Changing an antibody's grip on a four helix bundle protein, one round at a time

The target was a four helix bundle protein from the Microgenomates group, and the binder was an antibody Fv, with a heavy chain (HC) and a light chain (LC). No binding was measured: both the structures and the verdicts below came from computation, with each design judged on its predicted complex. Residues are numbered sequentially along each chain as shown, not by an antibody scheme.

Target sequence: MDSEIKSYKDLKIWQLATELIIKSYRLLNTFPREEKFGIVSQAKDSVVSVAANIAESFGRYHFKDRLKFIYNSRGSLLETESHLIISEKLGFIKANNKSLYLEILLDIKILGIKINNYISSLSKTINHYKS

Starting design: VH: QVQLVESGGGVVQPGRSLRLSCAASGFTFSKFDMHWVRQAPGKGLEWVAIIKSGETNTYYADSVKGRFTISRDNSKNTLHLQMNSLRAEDTAIYYCARARILIIRNGVTYALDVWGQGTTVTVSS VL: QSVLTQPPSVSEAPRQRVTISCSGSSSNFENTYVNWYQQFPGKAPKLLIYYNNKRPSGVSDRFSGSKSGTSASLAISGLQSEDEAYYYCAADNLFIFREVFGGGTKLTVL

This is the structural model for those sequences.
């Protein structure tokens, strides 16, 4: 692990997750008002959970526990993608927001790959310590 | 044609400030992350900073953090580097570079696929 | 430890093959992708190889890249005097936003 990493706030995947949250809120806030407690609430919860699970992993002593929360983050990322794709199919993504929507989907793909790389690195650390 | 042109280099005394500019043409500037990379005389390449395409997300090398500010104006196709509290070790050729994001089935990376010719900054008393 | 180690120099005769190594430390390097840059004296760097082994349009197939474990290599076959340059490997840090360059390798064609 890089000696410059003193907090979850230093992690690339956490920083990318916060960028995704900001963009997702910007998009979701343009949805119909009747969705405030429907898909908007669900998507906001799942995208925030991406970052929250990464931060939670830093509160764990054992690498196996840390890895579990990183997997949970990946799950929340896929849930976010699903909500946004469904929102587009329901007609909630208007023409002037299509570029933002596509940008968010690309960011989700990039973050997913980065989370997988982080999982791979943590898995190797677990094997070295054998506990 | 795709081009990056740096300007604003010069000779300055330690502790002073200098502002570099990079003019971009031939591509949709607002879609690309942009970097500054420097090269001290006779030395290798050293990454300095990145600004993401959205204008607000910036990250810096430890050697310049708190002293340098990367910025961009997507409406003018320009990238900037504000360099404050300059030190002798900041003496280098400064390149701006465009990052192309490469997503291939099992991975994502980026490569600096377009570079400017560089502008020289000399910090001496 | 986010350091990319390259030999300071390599040399070889014309028409031969030369390799330039790039070594990273630990599991960080195993999960990253390596790019290679060519720089002639007094000129800006140019992207030569990306994603470990891919060539941009316009780069000769005499240049090839590979990566295995903690090591990456740039190979140049059919060596020509025009290949004399500095060659830099580069990779992202896996954990933080940081681009890392190797120290560079000067290629001399004998």
């Amino acid at each position: 692990m890089d000696s410059e990493i003193k907090s979850y706030k230093d992690l690339k995947i956490w920083q990318l997750a916060t960028e995704l949250i900001i963009k997702s809120y910007r998009l979701l806030n343009t949805f119909p008002r009747e969705e405030k407690f429907g898909i908007v609430s669900q998507a906001k919860d799942s995208v925030v959970s991406v970052a929250a699970n990464i931060a939670e992993s830093f509160g764990r002593y054992h690498f196996k526990d840390r890895l579990k929360f990183i997997y949970n983050s990946r799950g929340s990322l896929l849930e976010t993608e699903s909500h946004l794709i469904i929102s587009e199919k329901l007609g909630f993504i208007k023409a002037n927001n299509k570029s933002l929507y596509l940008e968010i989907l690309l960011d989700i793909k990039i973050l997913g790959i980065k989370i997988n790389n982080y999982i791979s690195s943590l898995s190797k650390t677990i094997n070295h310590y054998k506990s | 044609q795709v081009q990056l042109v740096e300007s604003g280099g010069g000779v300055v005394q330690p502790g002073r400030s200098l502002r570099l500019s990079c003019a971009a043409s031939g591509f949709t500037f607002s879609k690309f992350d942009m970097h500054w990379v420097r090269q001290a005389p006779g030395k290798g390449l050293e990454w300095v900073a990145i600004i993401k395409s959205g204008e607000t997300n910036t990250y810096y090398a430890d050697s310049v953090k708190g002293r340098f500010t990367i910025s961009r104006d997507n409406s003018k196709n320009t990238l900037h580097l504000q360099m404050n509290s300059l030190r002798a070790e900041d003496t280098a050729i400064y390149y701006c570079a465009r990052a192309r994001i490469l997503i291939i089935r099992n991975g994502v990376t980026y490569a600096l696929d377009v570079w400017g010719q560089g502008t020289t900054v000399t910090v001496s008393s | 430890q986010s350091v990319l180690t390259q030999p300071p120099s390599v040399s070889e005769a014309p028409r031969q093959r030369v390799t330039i190594s790039c070594s990273g430390s630990s599991s960080n390097f195993e999960n990253t992708y390596v790019n290679w840059y060519q720089q002639f004296p007094g000129k800006a760097p140019k992207l030569l190889i990306y994603y470990n082994n891919k060539r941009p349009s316009g780069v000769s197939d005499r240049f090839s890249g590979s990566k295995s474990g903690t090591s990456a290599s740039l190979a140049i076959s059919g060596l020509q005097s025009e290949d004399e340059a500095y060659y830099y490997c580069a990779a992202d840090n896996l954990f933080i936003f940081r681009e890392v360059f190797g120290g560079g390798t000067k290629l001399t064609v004998l």

In its predicted pose, the starting design lay across helical surfaces from both ends of the target chain, plus a loop near the start. HC CDR-H2 faced target E19: K52 formed a salt bridge with it, N57 packed on it, and Y59 hydrogen-bonded to it while packing on Q15. In CDR-H3, I101, I103 and V108 covered a greasy strip around target L106, I110 and I113. LC CDR-L1 supplied E30, paired with target K124, and N31, hydrogen-bonded to S120. LC CDR-L3 did the most: D92 paired with target K114, R98 with E4, L94 packed on N117, I96 on I5, F97 on K12, Q15 and L16, and F95 sat among I5, L11, Y118 and S121. The backbones of N93 and F95 also hydrogen-bonded to K12. This design was the first reference, against which each round was compared.

Round 1 combined three mutations: HC N to V at position 57, HC Y to L at position 59, and LC F to E at position 95. The old residues touched E19, Q15 and E19, and the I5/L11/Y118/S121 pocket, respectively. The combination was predicted to be severely damaging, and the reference stayed. The modelled complex was too uncertain to give contacts. One likely factor was the negative charge of E95 in a largely greasy, aromatic pocket, though the three effects cannot be separated.

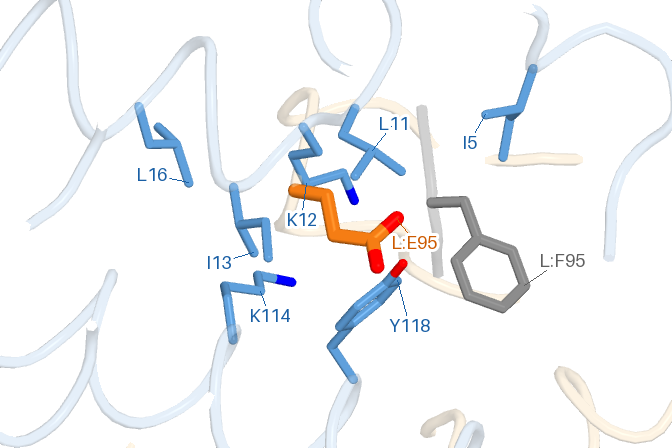
LC F to E at position 95, laid onto the earlier design's pose near target I5, L11 and Y118, with the old side chain gray, the new one orange and target residues blue. The close-ups each come from a single predicted structure, whose polar contacts are dashed; the text goes by what most predictions agree on, which may be fewer bonds.

Round 2 tested LC N to R at position 31 in CDR-L1, where N31 had hydrogen-bonded to target S120. The mutation was predicted to be tolerated, with no real change, and was not carried forward. R31 lay near K124, a like charge that probably offered little benefit. The salt bridges from HC K52 to E19 and LC E30 to K124 were also absent from this model, as was L94's packing on N117, yet the overall verdict barely moved.

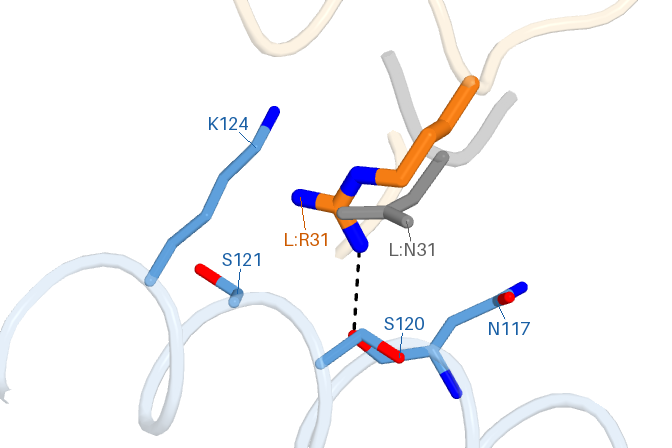
LC N to R at position 31, with target N117, S120, S121 and K124.

Round 3 changed three LC residues: N to V at position 31, L to G at position 94, and I to P at position 96. They had contacted S120, N117 and I5. Together they were computed to be highly unfavorable, so the reference was kept. No dependable pose emerged. Glycine has no side chain to replace leucine's packing, which may have contributed, but the round does not isolate any one mutation.

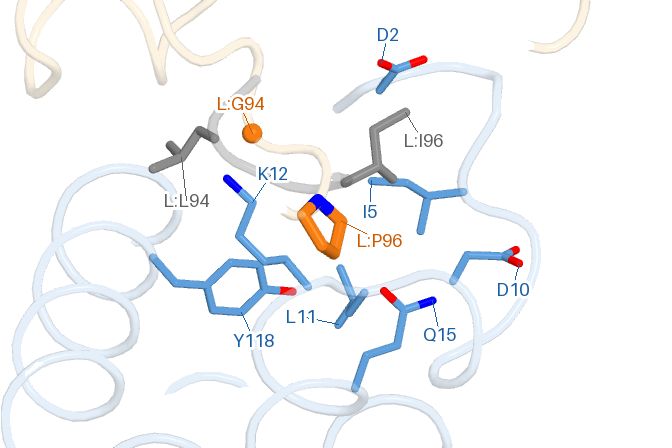
LC L to G at position 94 and I to P at position 96, laid onto the earlier design's pose near target I5, L11, K12 and Y118.

Round 4 paired HC Y to F at position 59 with LC R to N at position 98. Y59 had packed on Q15 and hydrogen-bonded to E19; R98 had formed a salt bridge with E4. The pair was expected to reduce affinity sharply, and neither mutation was kept. The new contacts could not be read with confidence. Both changes removed a polar or charged partner for an acidic target residue, a plausible shared cause.

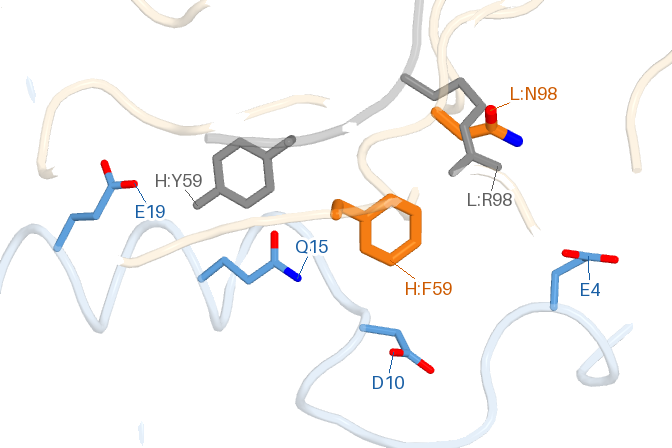
HC Y to F at position 59 and LC R to N at position 98, with target E4, Q15 and E19.

Round 5 joined HC N to R at position 57, where N57 had packed on E19, with HC V to I at position 108, where V108 had packed on I110, I113 and K114. The result was predicted to be severely damaging, and the reference held. Again the pose was unreliable. An arginine near E19 might have seemed attractive on charge alone; perhaps the added bulk at one or both sites was hard to fit, but the contacts do not settle it.

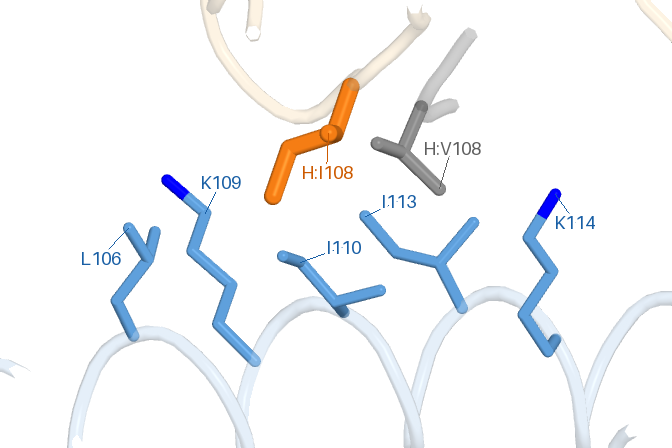
HC V to I at position 108, with target L106, I110, I113 and K114.

Round 6 changed LC S to L at position 27 in CDR-L1, where S27 only grazed target S121. This was computed to be neutral, and the reference was unchanged. L27 made no more than a passing contact with K124. A residue at the rim of the interface probably had little to lose or gain.

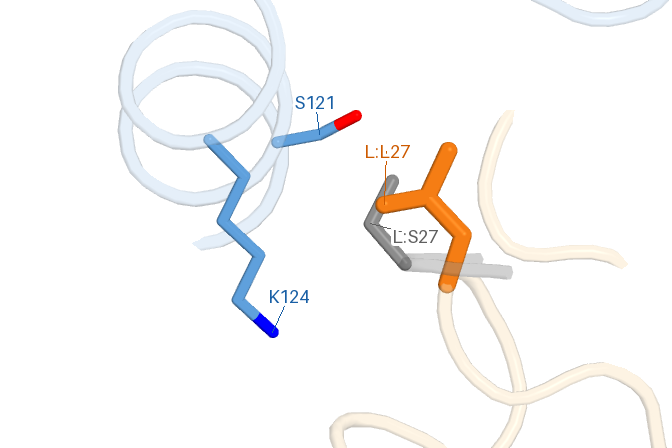
LC S to L at position 27, with target S121 and K124.

Round 7 changed two CDR-L3 residues: LC N to Q at position 93, whose backbone had hydrogen-bonded to K12, and LC F to G at position 97, which had packed on K12, Q15 and L16. Together they were expected to reduce affinity greatly, and the reference remained. No trustworthy contacts could be assigned. Losing the whole side chain at position 97 probably left L16 less covered, though Q93 may also have mattered.

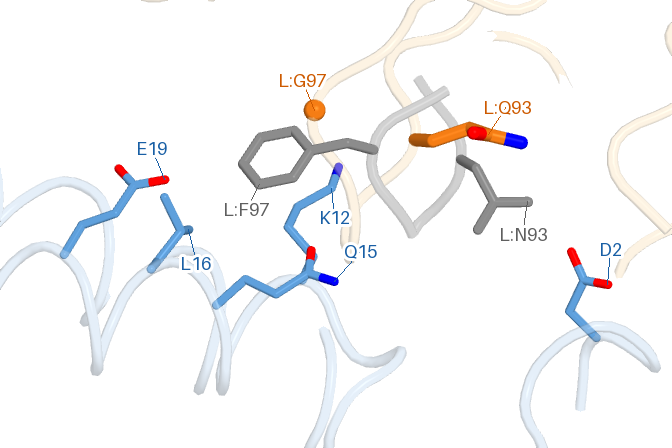
LC N to Q at position 93 and F to G at position 97, laid onto the earlier design's pose near target K12, Q15 and L16.

Round 8 combined LC S to F at position 27, at the edge near S121, with LC F to L at position 95, in the I5/L11/Y118/S121 pocket. The pair was predicted to be damaging, though less drastically than the previous one, and was set aside. Its contacts were not confidently modelled. Leucine keeps the greasy character but lacks an aromatic ring, a possible reason for the loss; F27 could also have contributed.

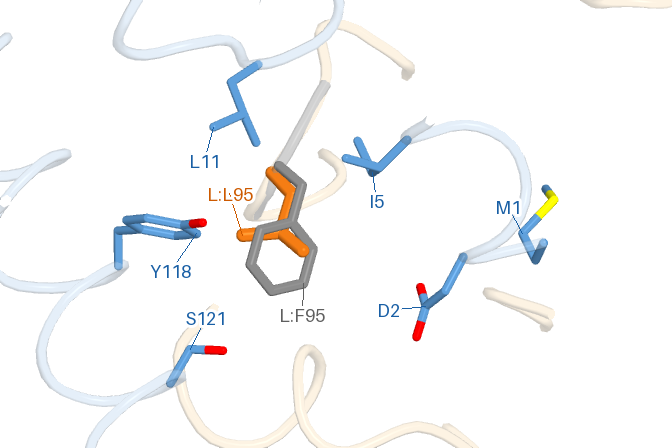
LC F to L at position 95, with target I5, L11, Y118 and S121.

Round 9 tried HC I to T at position 101, where I101 had packed on I110, together with LC F to Y at position 95, in the same pocket as before. The pair was predicted to be tolerated, ending about level with the reference, which stayed in place. T101 still packed on I110. Y95 kept its packing on I5, Y118 and S121, reached M1, and gained a hydrogen bond to S121, consistent with an aromatic ring that also carries a hydroxyl. LC N31 lost its hydrogen bond to S120.

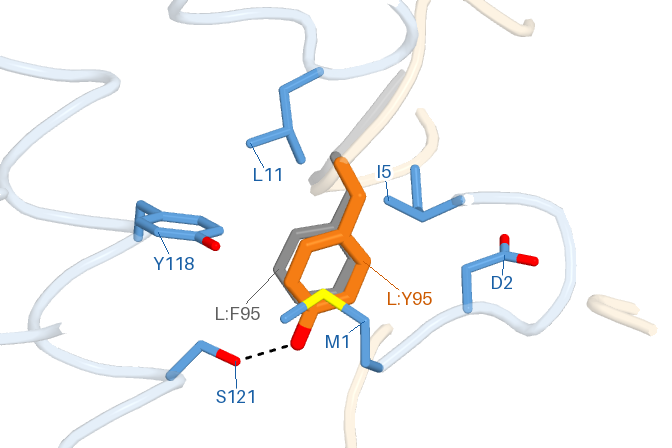
LC F to Y at position 95, with target M1, I5, L11, Y118 and S121.

Round 10 joined LC E to D at position 30, where E30 had paired with K124, and LC F to M at position 97, where F97 had packed on K12, Q15 and L16. The pair was computed to be favorable and became the new reference. D30 kept the salt bridge, and M97 kept K12 and L16 while giving up Q15. Both replacements preserved the chemical character of the site, which may be why they were accepted, but their separate shares are unknown. N31 now also packed on N117.

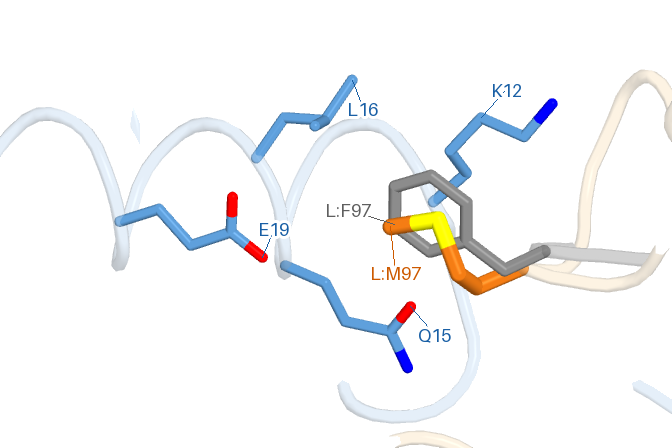
LC F to M at position 97, with target K12, Q15 and L16.

Round 11 made three mutations to this new reference: HC N to H at position 57, which had packed on E19; LC N to S at position 28, which had only skimmed S121; and LC M to R at position 97, which had packed on K12 and L16. The set was predicted to be severely damaging and was dropped. No confident contacts were available. R97 would bring positive charge toward K12, a likely problem, but the other two changes cannot be excluded.

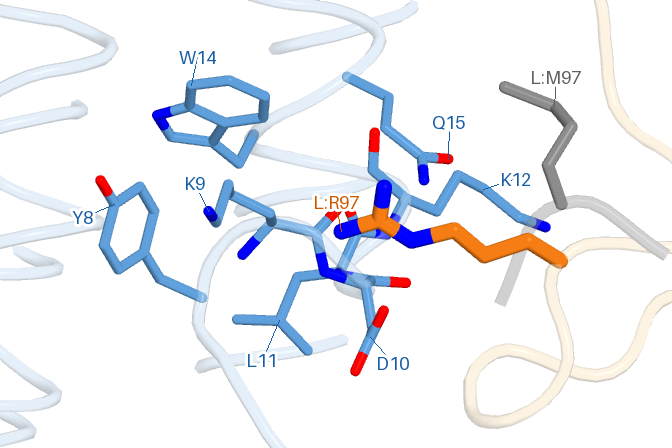
LC M to R at position 97, laid onto the earlier design's pose near target L11, K12 and Q15.

Round 12 tested LC F to Y at position 95 alone. In the current reference, F95 packed on M1, I5, Y118 and S121. This time the mutation was expected to reduce affinity strongly, and the reference was kept. The pose was too uncertain to interpret. The same change had been tolerated alongside T101 in an earlier background, and the contacts do not explain the difference.

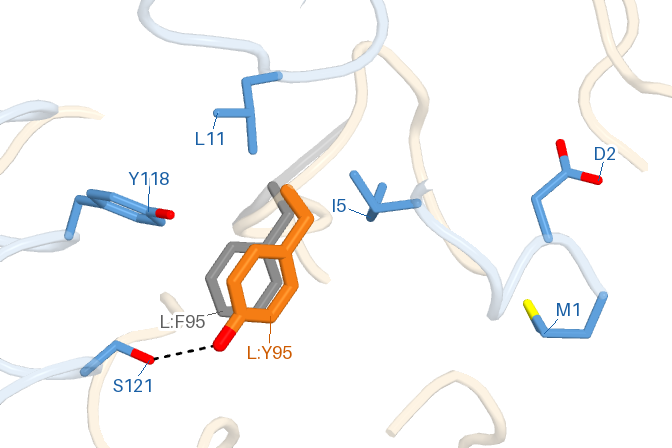
LC F to Y at position 95 in the updated reference, with target M1, I5, Y118 and S121.

Round 13 brought that mutation back, LC F to Y at position 95, with HC N to P at position 57, which had packed on E19, and HC Y to D at position 110 in CDR-H3, which had only brushed I110. The trio was predicted to be advantageous and became the reference. P57 still packed on E19, D110 made no steady contact, and Y95 packed on M1, I5, L11 and Y118 while hydrogen-bonding to S121. That polar bond within an otherwise greasy site may have helped, but Y95 evidently depended on its context, and the credit belongs to the trio.

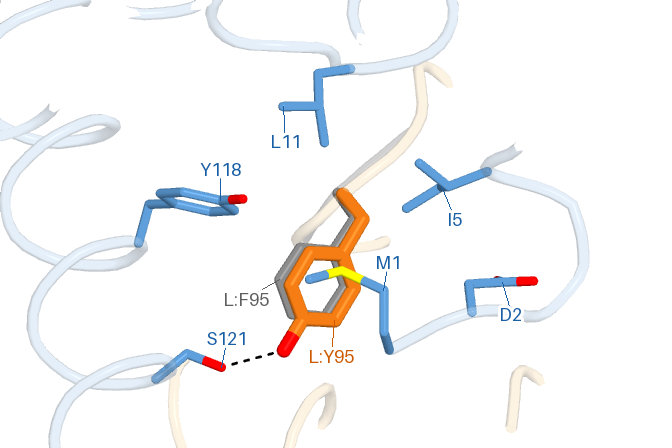
LC F to Y at position 95 alongside the two HC mutations, with target M1, I5, L11, Y118 and S121.

Round 14 paired HC K to R at position 52, where K52 had packed on and formed a salt bridge with E19, with HC L to E at position 102, which had no steady contact. The pair was expected to enhance affinity and was carried forward. R52 retained the salt bridge, as its positive charge would suggest; E102 still touched nothing steadily. Elsewhere, LC D92 gained a salt bridge with K12, while I101 lost its packing on I110. Which mutation mattered more is unresolved.

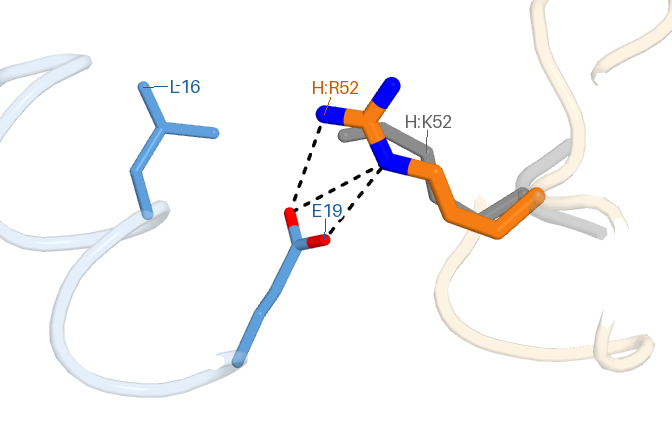
HC K to R at position 52, with target L16 and E19.

Round 15 changed a single residue, HC E to L at position 55 in CDR-H2, where E55 had made no steady contact. The mutation was computed to be favorable and was adopted into the reference. L55 packed on E19, I22 and K23, so the likely gain was greasy surface placed against I22 where an acid had been idle. R52 now packed on E19 as well as pairing with it, although Y59 lost its contacts with E19.

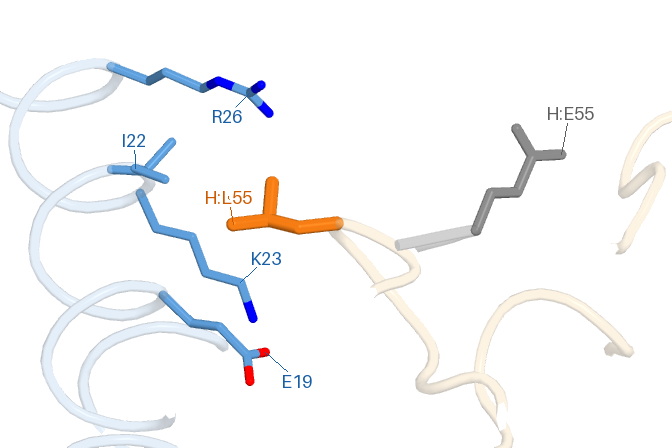
HC E to L at position 55, with the old binder laid onto the new pose near target E19, I22, K23 and R26.

Round 16 tested LC N to S at position 28 alone; N28 had no steady contact in the current reference. It was predicted to be tolerated, with no meaningful change, and the reference stood. S28 only grazed S121, so the site probably contributes little directly. HC I103 lost its packing on L106 in this model.

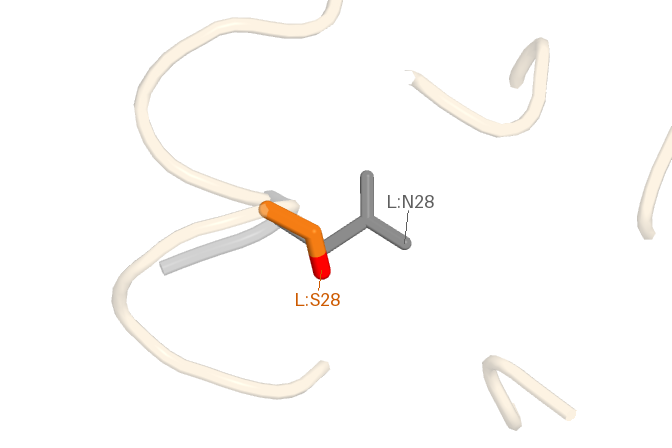
LC N to S at position 28, with no target residue close enough to be drawn.

The best design was therefore the one from round 15. It carried R52, L55, P57, E102 and D110 in HC, and D30, Y95 and M97 in LC, and was predicted to be far better than the starting design.

Best design: VH: QVQLVESGGGVVQPGRSLRLSCAASGFTFSKFDMHWVRQAPGKGLEWVAIIRSGLTPTYYADSVKGRFTISRDNSKNTLHLQMNSLRAEDTAIYYCARARIEIIRNGVTDALDVWGQGTTVTVSS VL: QSVLTQPPSVSEAPRQRVTISCSGSSSNFDNTYVNWYQQFPGKAPKLLIYYNNKRPSGVSDRFSGSKSGTSASLAISGLQSEDEAYYYCAADNLYIMREVFGGGTKLTVL

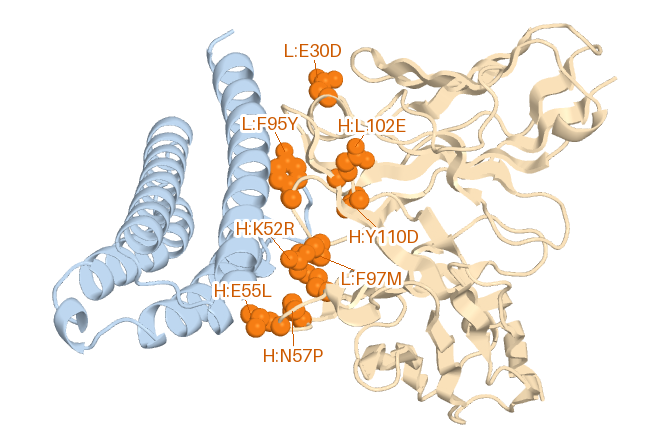
The whole final complex, with the target pale blue, the binder pale orange, and the side chains that differ from the start shown as orange spheres.

What does this target want from a binder? The predictions favor an HC CDR-H2 built around E19: a positive side chain at position 52, and a leucine at 55 to cover I22 and K23, the clearest single gain. Position 57 accepted proline in a favorable trio, while V, H and R all appeared in failed combinations. Y59 is best kept, since both L and F came with large losses, though never alone. In CDR-H3, greasy residues at 103 and 108 suit the L106/I110/I113 strip; the one attempt to enlarge V108 failed alongside another change.

On LC, the predictions favor an acid at position 30 for K124, D92 for K114 and R98 for E4. Position 95 wants an aromatic ring: E and L fared poorly in combinations, and Y did well only in some contexts, so its neighbors need testing with it. Position 97 favors a sizeable nonpolar side chain such as F or M, while G and R appeared in strongly unfavorable sets. L94 and I96 are also sensible to keep. The rim positions 27 and 28 tolerated single changes and offer little leverage. Above all, the predictions advise against putting a negative charge into the position 95 pocket, placing a positive charge beside K12, or stripping side chains from CDR-L3, with the reminder that those warnings come from mutations tested together.